The target is a glycosyltransferase subfamily 4-like N-terminal domain-containing protein from Cyanobacteriota, possibly a single domain of it: MYSIHKTLQDLGMKILFLDQSGKLGGAELFLLDLAKFYQDNCLVVLFEDGLFRQSLEQKQIPVQVLTAVPFKVRKDSHFFQSLGSLNTVIPLVSKVAQIANNYNIIYANTQKALVVGALASILSRRPLVYHLHDILSDEHFSPINRRLAVILANRFASLIITNSQATQAAFIEAGGQQDKTKVVYNGFEPKKYQIDIDLKDLRQKLDLESRFVVGHFSRLSPWKGQHILLEALTLCPDDTTAIFIGDALFGEEAYAQDLLERTEV

The starting binder is a nanobody (VHH): EVKLVESGGGLVQPGGSLRLSCAASGFTGKFNFMGWYRQTPGKQRDLVADINSGGLTRYGDSVKGRFTISRDNTKNTVYLQMNSLKPEDTAVYYCYALRFKNRFNFYWGQGTQVTVSS

The site includes the target's N-terminal helix (Ile4, Thr7, Leu8, Leu11) and a largely nonpolar surface around Met13, Ile105, Pro127 and Leu159. Arg125, Arg126, Asp179 and Lys182 supply charged groups. Residues are numbered sequentially along each chain, not by an antibody scheme.

Every structure and binding outcome here is predicted, not measured. Each round is compared with the reference, the best design up to that point.

What does Arg103Asn do in the binder's CDR3, where the arginine has no lasting contact with the target? The variant is predicted to bind much more tightly and becomes the reference. Asn103 forms a hydrogen bond to target Lys182, while binder Asn102 stops resting against target Asp179. A neutral amide probably suits the lysine better than a long, positively charged side chain does.

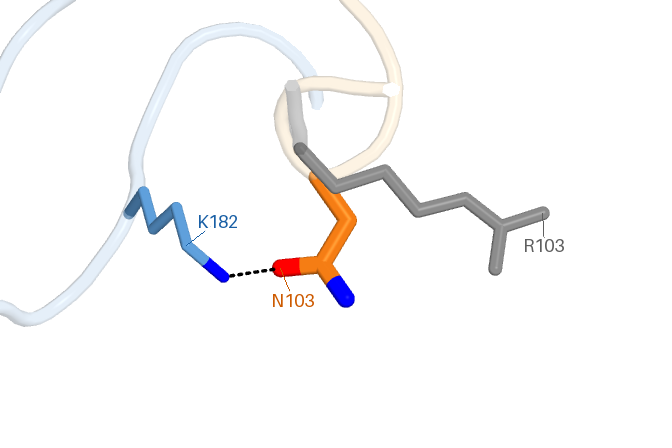
Arg103Asn near target Lys182, with the old side chain in gray, the new one in orange and target residues in blue. Dashes in these pictures mark polar contacts in a single prediction; the text follows the consensus of the predictions, so the two can differ.

Binder Tyr96, in CDR3, lies against target Leu11, so how does Tyr96Ala fare? The substitution is expected to hurt badly and is dropped. Ala96 keeps no steady hold on the target, and gains elsewhere, including a hydrogen bond from binder Arg58 to target Asn104, do not compensate. Cutting back to a methyl group may leave an unfilled space beside Leu11.

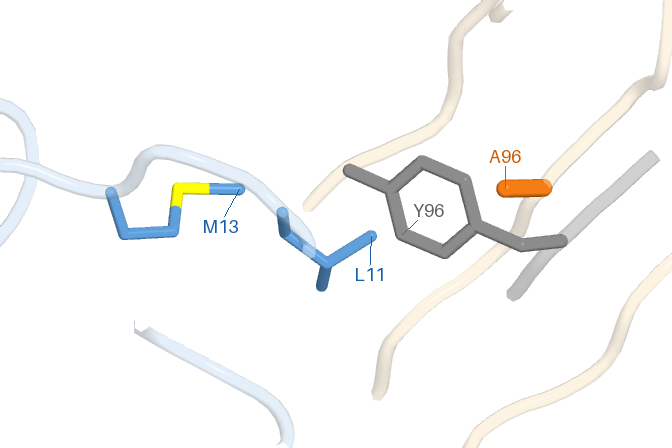
Tyr96Ala with target Leu11 and Met13.

What follows from Asp50Arg/Phe106Ser, given that Asp50 in CDR2 only grazes target Met13 and Phe106 in CDR3 covers target Thr7 and Leu11? Predicted binding is far weaker, and the reference stands. The variant cannot be placed reliably on the target, so its contacts are unknown. Crowding by the arginine or loss of the ring on the helix could be responsible, but this round cannot separate them.

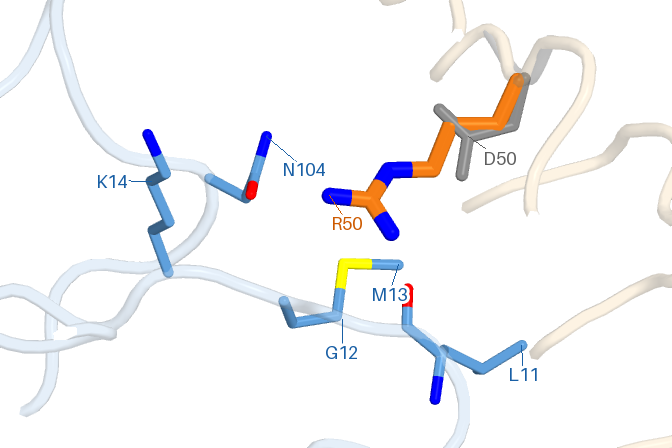
Asp50Arg, with the variant laid onto the earlier design's pose, near target Leu11, Gly12, Met13, Lys14 and Asn104.

In CDR2, the backbone of Gly54 hydrogen-bonds to target Arg125. What is the effect of Gly54Asn? Binding is predicted to stay about the same, so the reference is unchanged. Asn54 retains that bond, adds one to the backbone of Arg125 and leans against the residue. These added contacts bring no clear benefit.

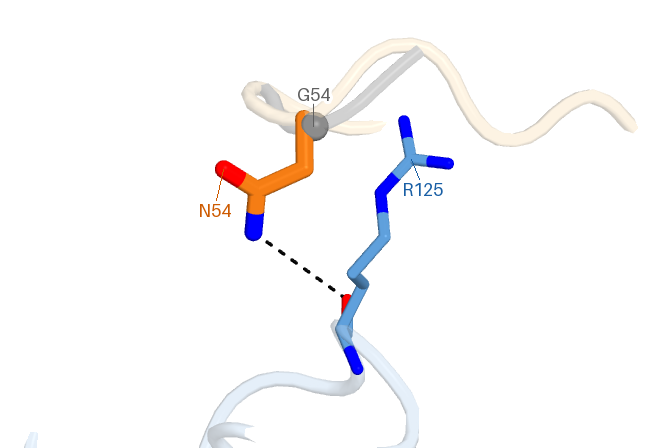
Gly54Asn beside target Arg125.

How does the binder respond to Arg58Asn in CDR2, where the arginine hydrogen-bonds to the backbone of target Leu11 and Gly12 and touches Met13? It is predicted to bind much more weakly, and Arg58 stays. No dependable model of the complex emerges. Asparagine can also donate hydrogen bonds, but it is probably too short to reach the backbone at the end of the target helix.

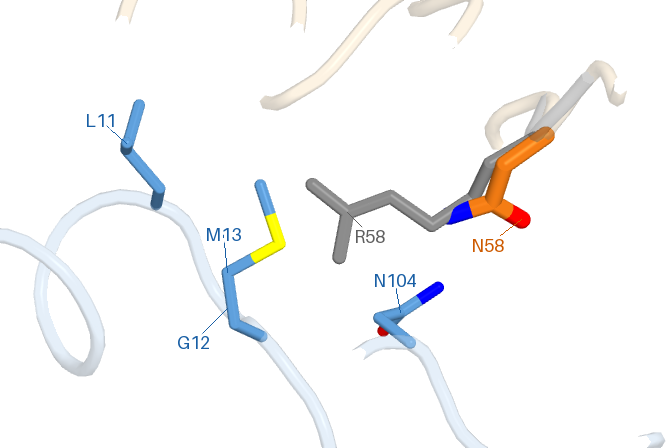
Arg58Asn, with the variant overlaid on the earlier design's pose, near target Leu11, Gly12, Met13 and Asn104.

Phe104 in CDR3 sits against Ile4, Thr7 and Leu8 of that helix. Where does Phe104Leu leave the design? It is expected to bind more weakly, so the substitution is not kept. Leu104 meets the same residues, and the list of partners therefore does not explain the loss. A broad, flat ring may simply cover them more fully than a branched side chain.

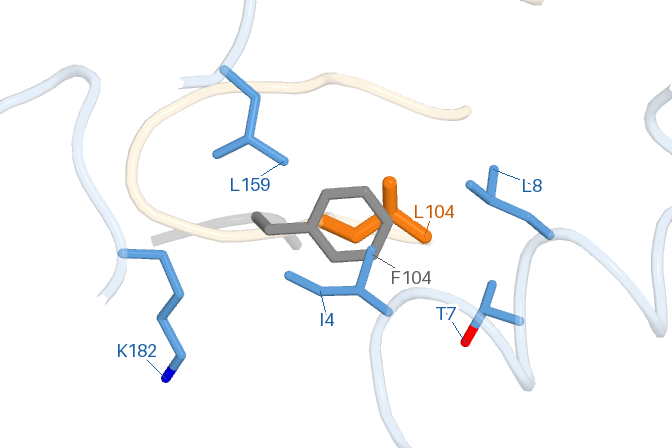
Phe104Leu among target Ile4, Thr7, Leu8, Leu159 and Lys182.

What about Phe33Tyr, which adds a hydroxyl to a CDR1 ring nestled against target Met13, Ile105 and Pro127? A large loss of binding is predicted, and the reference keeps its phenylalanine. The variant's position on the target is too uncertain to assign contacts. Plausibly, this nonpolar patch offers the hydroxyl neither room nor a hydrogen-bond partner to replace water.

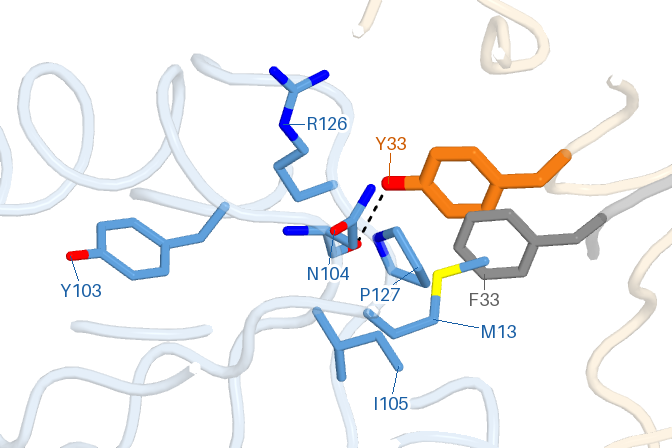
Phe33Tyr with target Met13, Asn104, Ile105 and Pro127.

Asn102 in CDR3 pairs with target Asp179 through a hydrogen bond between their backbones. Does Asn102His help, hurt or make no difference? It is expected to hurt and is set aside. His102 preserves the bond and presses against Asp179, while binder Phe100 picks up target Ile4 and Leu8 and binder Phe104 loses Leu8. The bulkier ring may shift how the loop sits on the helix.

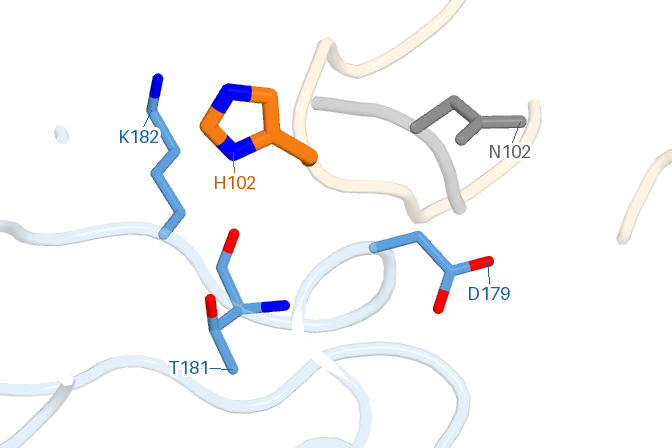
Asn102His near target Asp179, Thr181 and Lys182.

And how does Asn102Asp compare, starting from the same asparagine and its backbone bond to target Asp179? This variant is predicted to bind more tightly and becomes the reference, carrying Asn103 with it. The backbone bond persists, but Asp102 now places a negative charge near the negative Asp179, which would ordinarily be unfavorable. The contacts do not account for the gain.

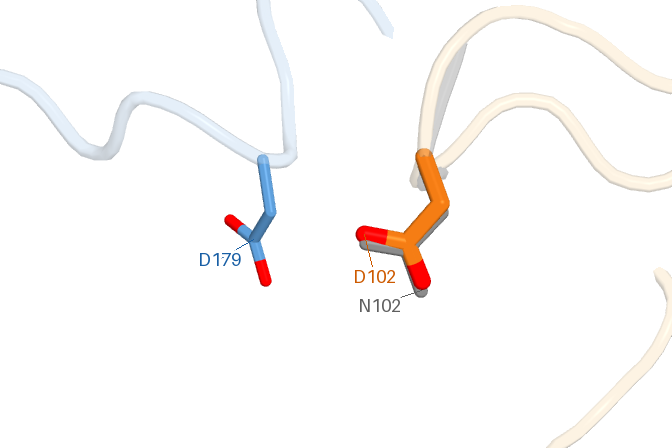
Asn102Asp beside target Asp179.

In this reference, binder Tyr96 touches target Leu11, and binder Phe104 spans target Ile4, Thr7, Leu8, Leu159 and Lys182. What happens with Tyr96Ala/Phe104Leu? The pair is expected to hurt greatly and is discarded. Ala96 has no stable contact and Leu104 merely brushes target Ser3 and Ile4, although binder Leu98 now reaches Leu11. Each substitution weakens predicted binding alone in the previous reference, so both probably contribute.

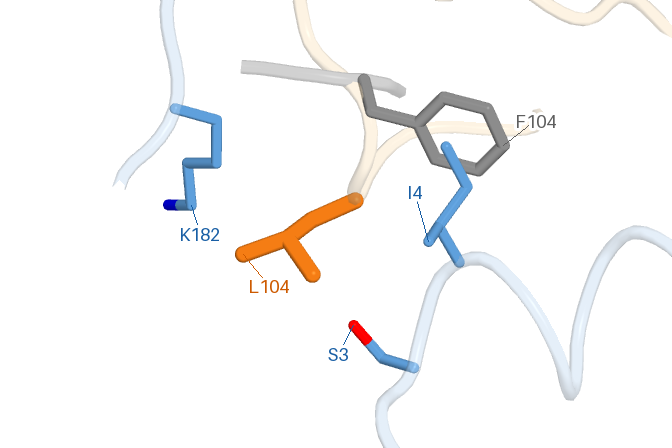
Phe104Leu, with the old binder laid onto the new pose, near target Ser3, Ile4 and Lys182.

What comes of Asn103Asp, at the binder position that hydrogen-bonds to target Lys182? The design is predicted to bind far more weakly, so Asn103 remains. Although a salt bridge with the lysine might seem likely, Asp103 forms no persistent target contact. Another negative charge may be poorly tolerated near binder Asp102 and target Asp179. With arginine also faring poorly here, the preference appears to be for a neutral partner.

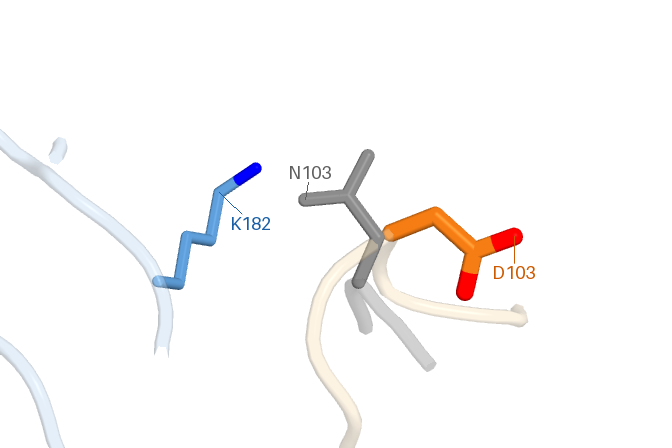
Asn103Asp with target Lys182.

Phe100 in CDR3 rests on target Pro127, Val129, Ser158 and Leu159. How does Phe100Ile perform? Predicted binding is essentially level, and the reference stays. Ile100 exchanges Val129 for target Ile105 and keeps the other partners. Elsewhere, binder Asn32 gains a hydrogen bond to target Ser158 and binder Asp102 loses its backbone bond, among other shifts. This surface seems to accept either hydrophobic shape.

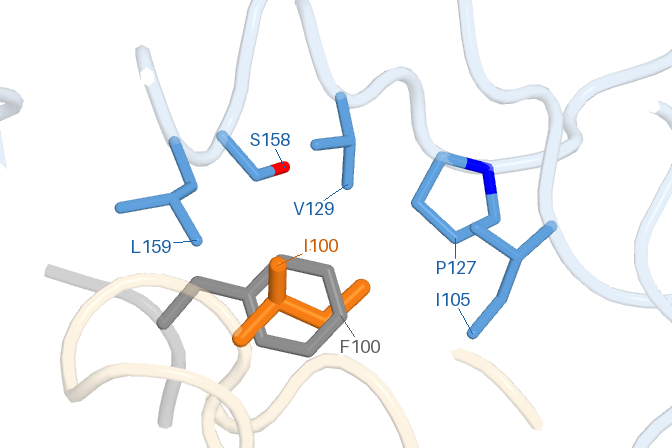
Phe100Ile among target Ile105, Pro127, Val129, Ser158 and Leu159.

What does Gly54Asn/Leu56Ile do in CDR2, where the Gly54 backbone bonds to target Arg125 and Leu56 lies along target Arg125 and Arg126? Together the substitutions are expected to help, and both enter the reference. Asn54 rests against Arg125 and hydrogen-bonds to its backbone, Ile56 keeps both arginines, and binder Phe33 gains contact with target Asn104. Gly54Asn alone is neutral in an earlier reference, which hints at a role for isoleucine's shape or for the combination, but no variant isolates Leu56Ile.

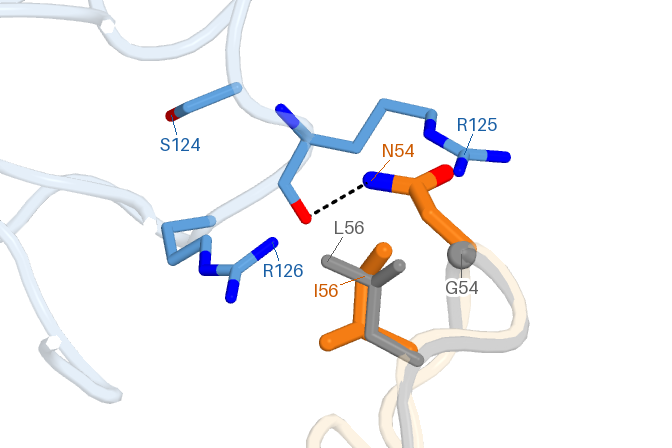
Gly54Asn/Leu56Ile with target Ser124, Arg125 and Arg126.

With binder Tyr96 still against target Leu11, what is the result of Tyr96Asn? Little change in binding is predicted, and the tyrosine is retained. Asn96 only skims Leu11, but binder Trp108 now contacts that leucine. This replacement contact, or asparagine's greater size, may explain why it is tolerated where alanine is not, though the references also differ.

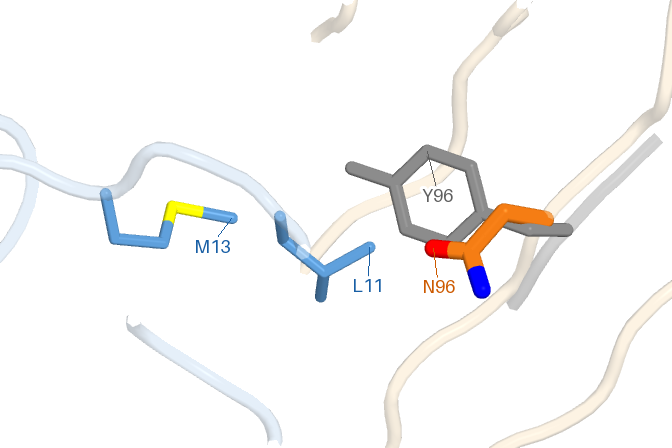
Tyr96Asn with target Leu11 and Met13.

The best design overall carries Gly54Asn/Leu56Ile/Asn102Asp/Arg103Asn. It is predicted to bind far more tightly than the starting nanobody, and its interface is modelled with confidence.

Its sequence is: EVKLVESGGGLVQPGGSLRLSCAASGFTGKFNFMGWYRQTPGKQRDLVADINSNGITRYGDSVKGRFTISRDNTKNTVYLQMNSLKPEDTAVYYCYALRFKDNFNFYWGQGTQVTVSS

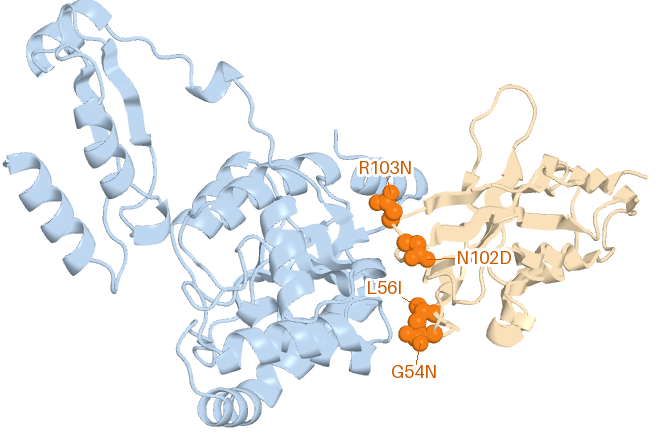
The whole final complex, with the target in pale blue, the binder in pale orange and side chains that differ from the start as orange spheres.

Against this target, the predictions favor a hydrophobic core edged with hydrogen bonds. Binder Phe33 covers the target's Met13, Ile105 and Pro127 patch, and Phe104 and Phe106 lie on its N-terminal helix, though Phe106 is never tested alone. Arg58 reaches the backbone at the helix end, as does the untested framework residue Tyr37. There is more latitude at binder position 100, which takes phenylalanine or isoleucine, and at 96, which takes tyrosine or asparagine.

Around that core, the favored binder has a neutral Asn103 facing target Lys182, the largest predicted gain, and aspartate at 102, beside the unvaried salt bridge from binder Lys101 to target Asp179. Asn54 with Ile56 suits the target's Arg125 and Arg126. The predictions argue against arginine or aspartate at binder position 103, histidine at 102, a hydroxyl on the ring at 33, shortening 58 to asparagine, alanine at 96, leucine at 104, and the Asp50Arg/Phe106Ser pair.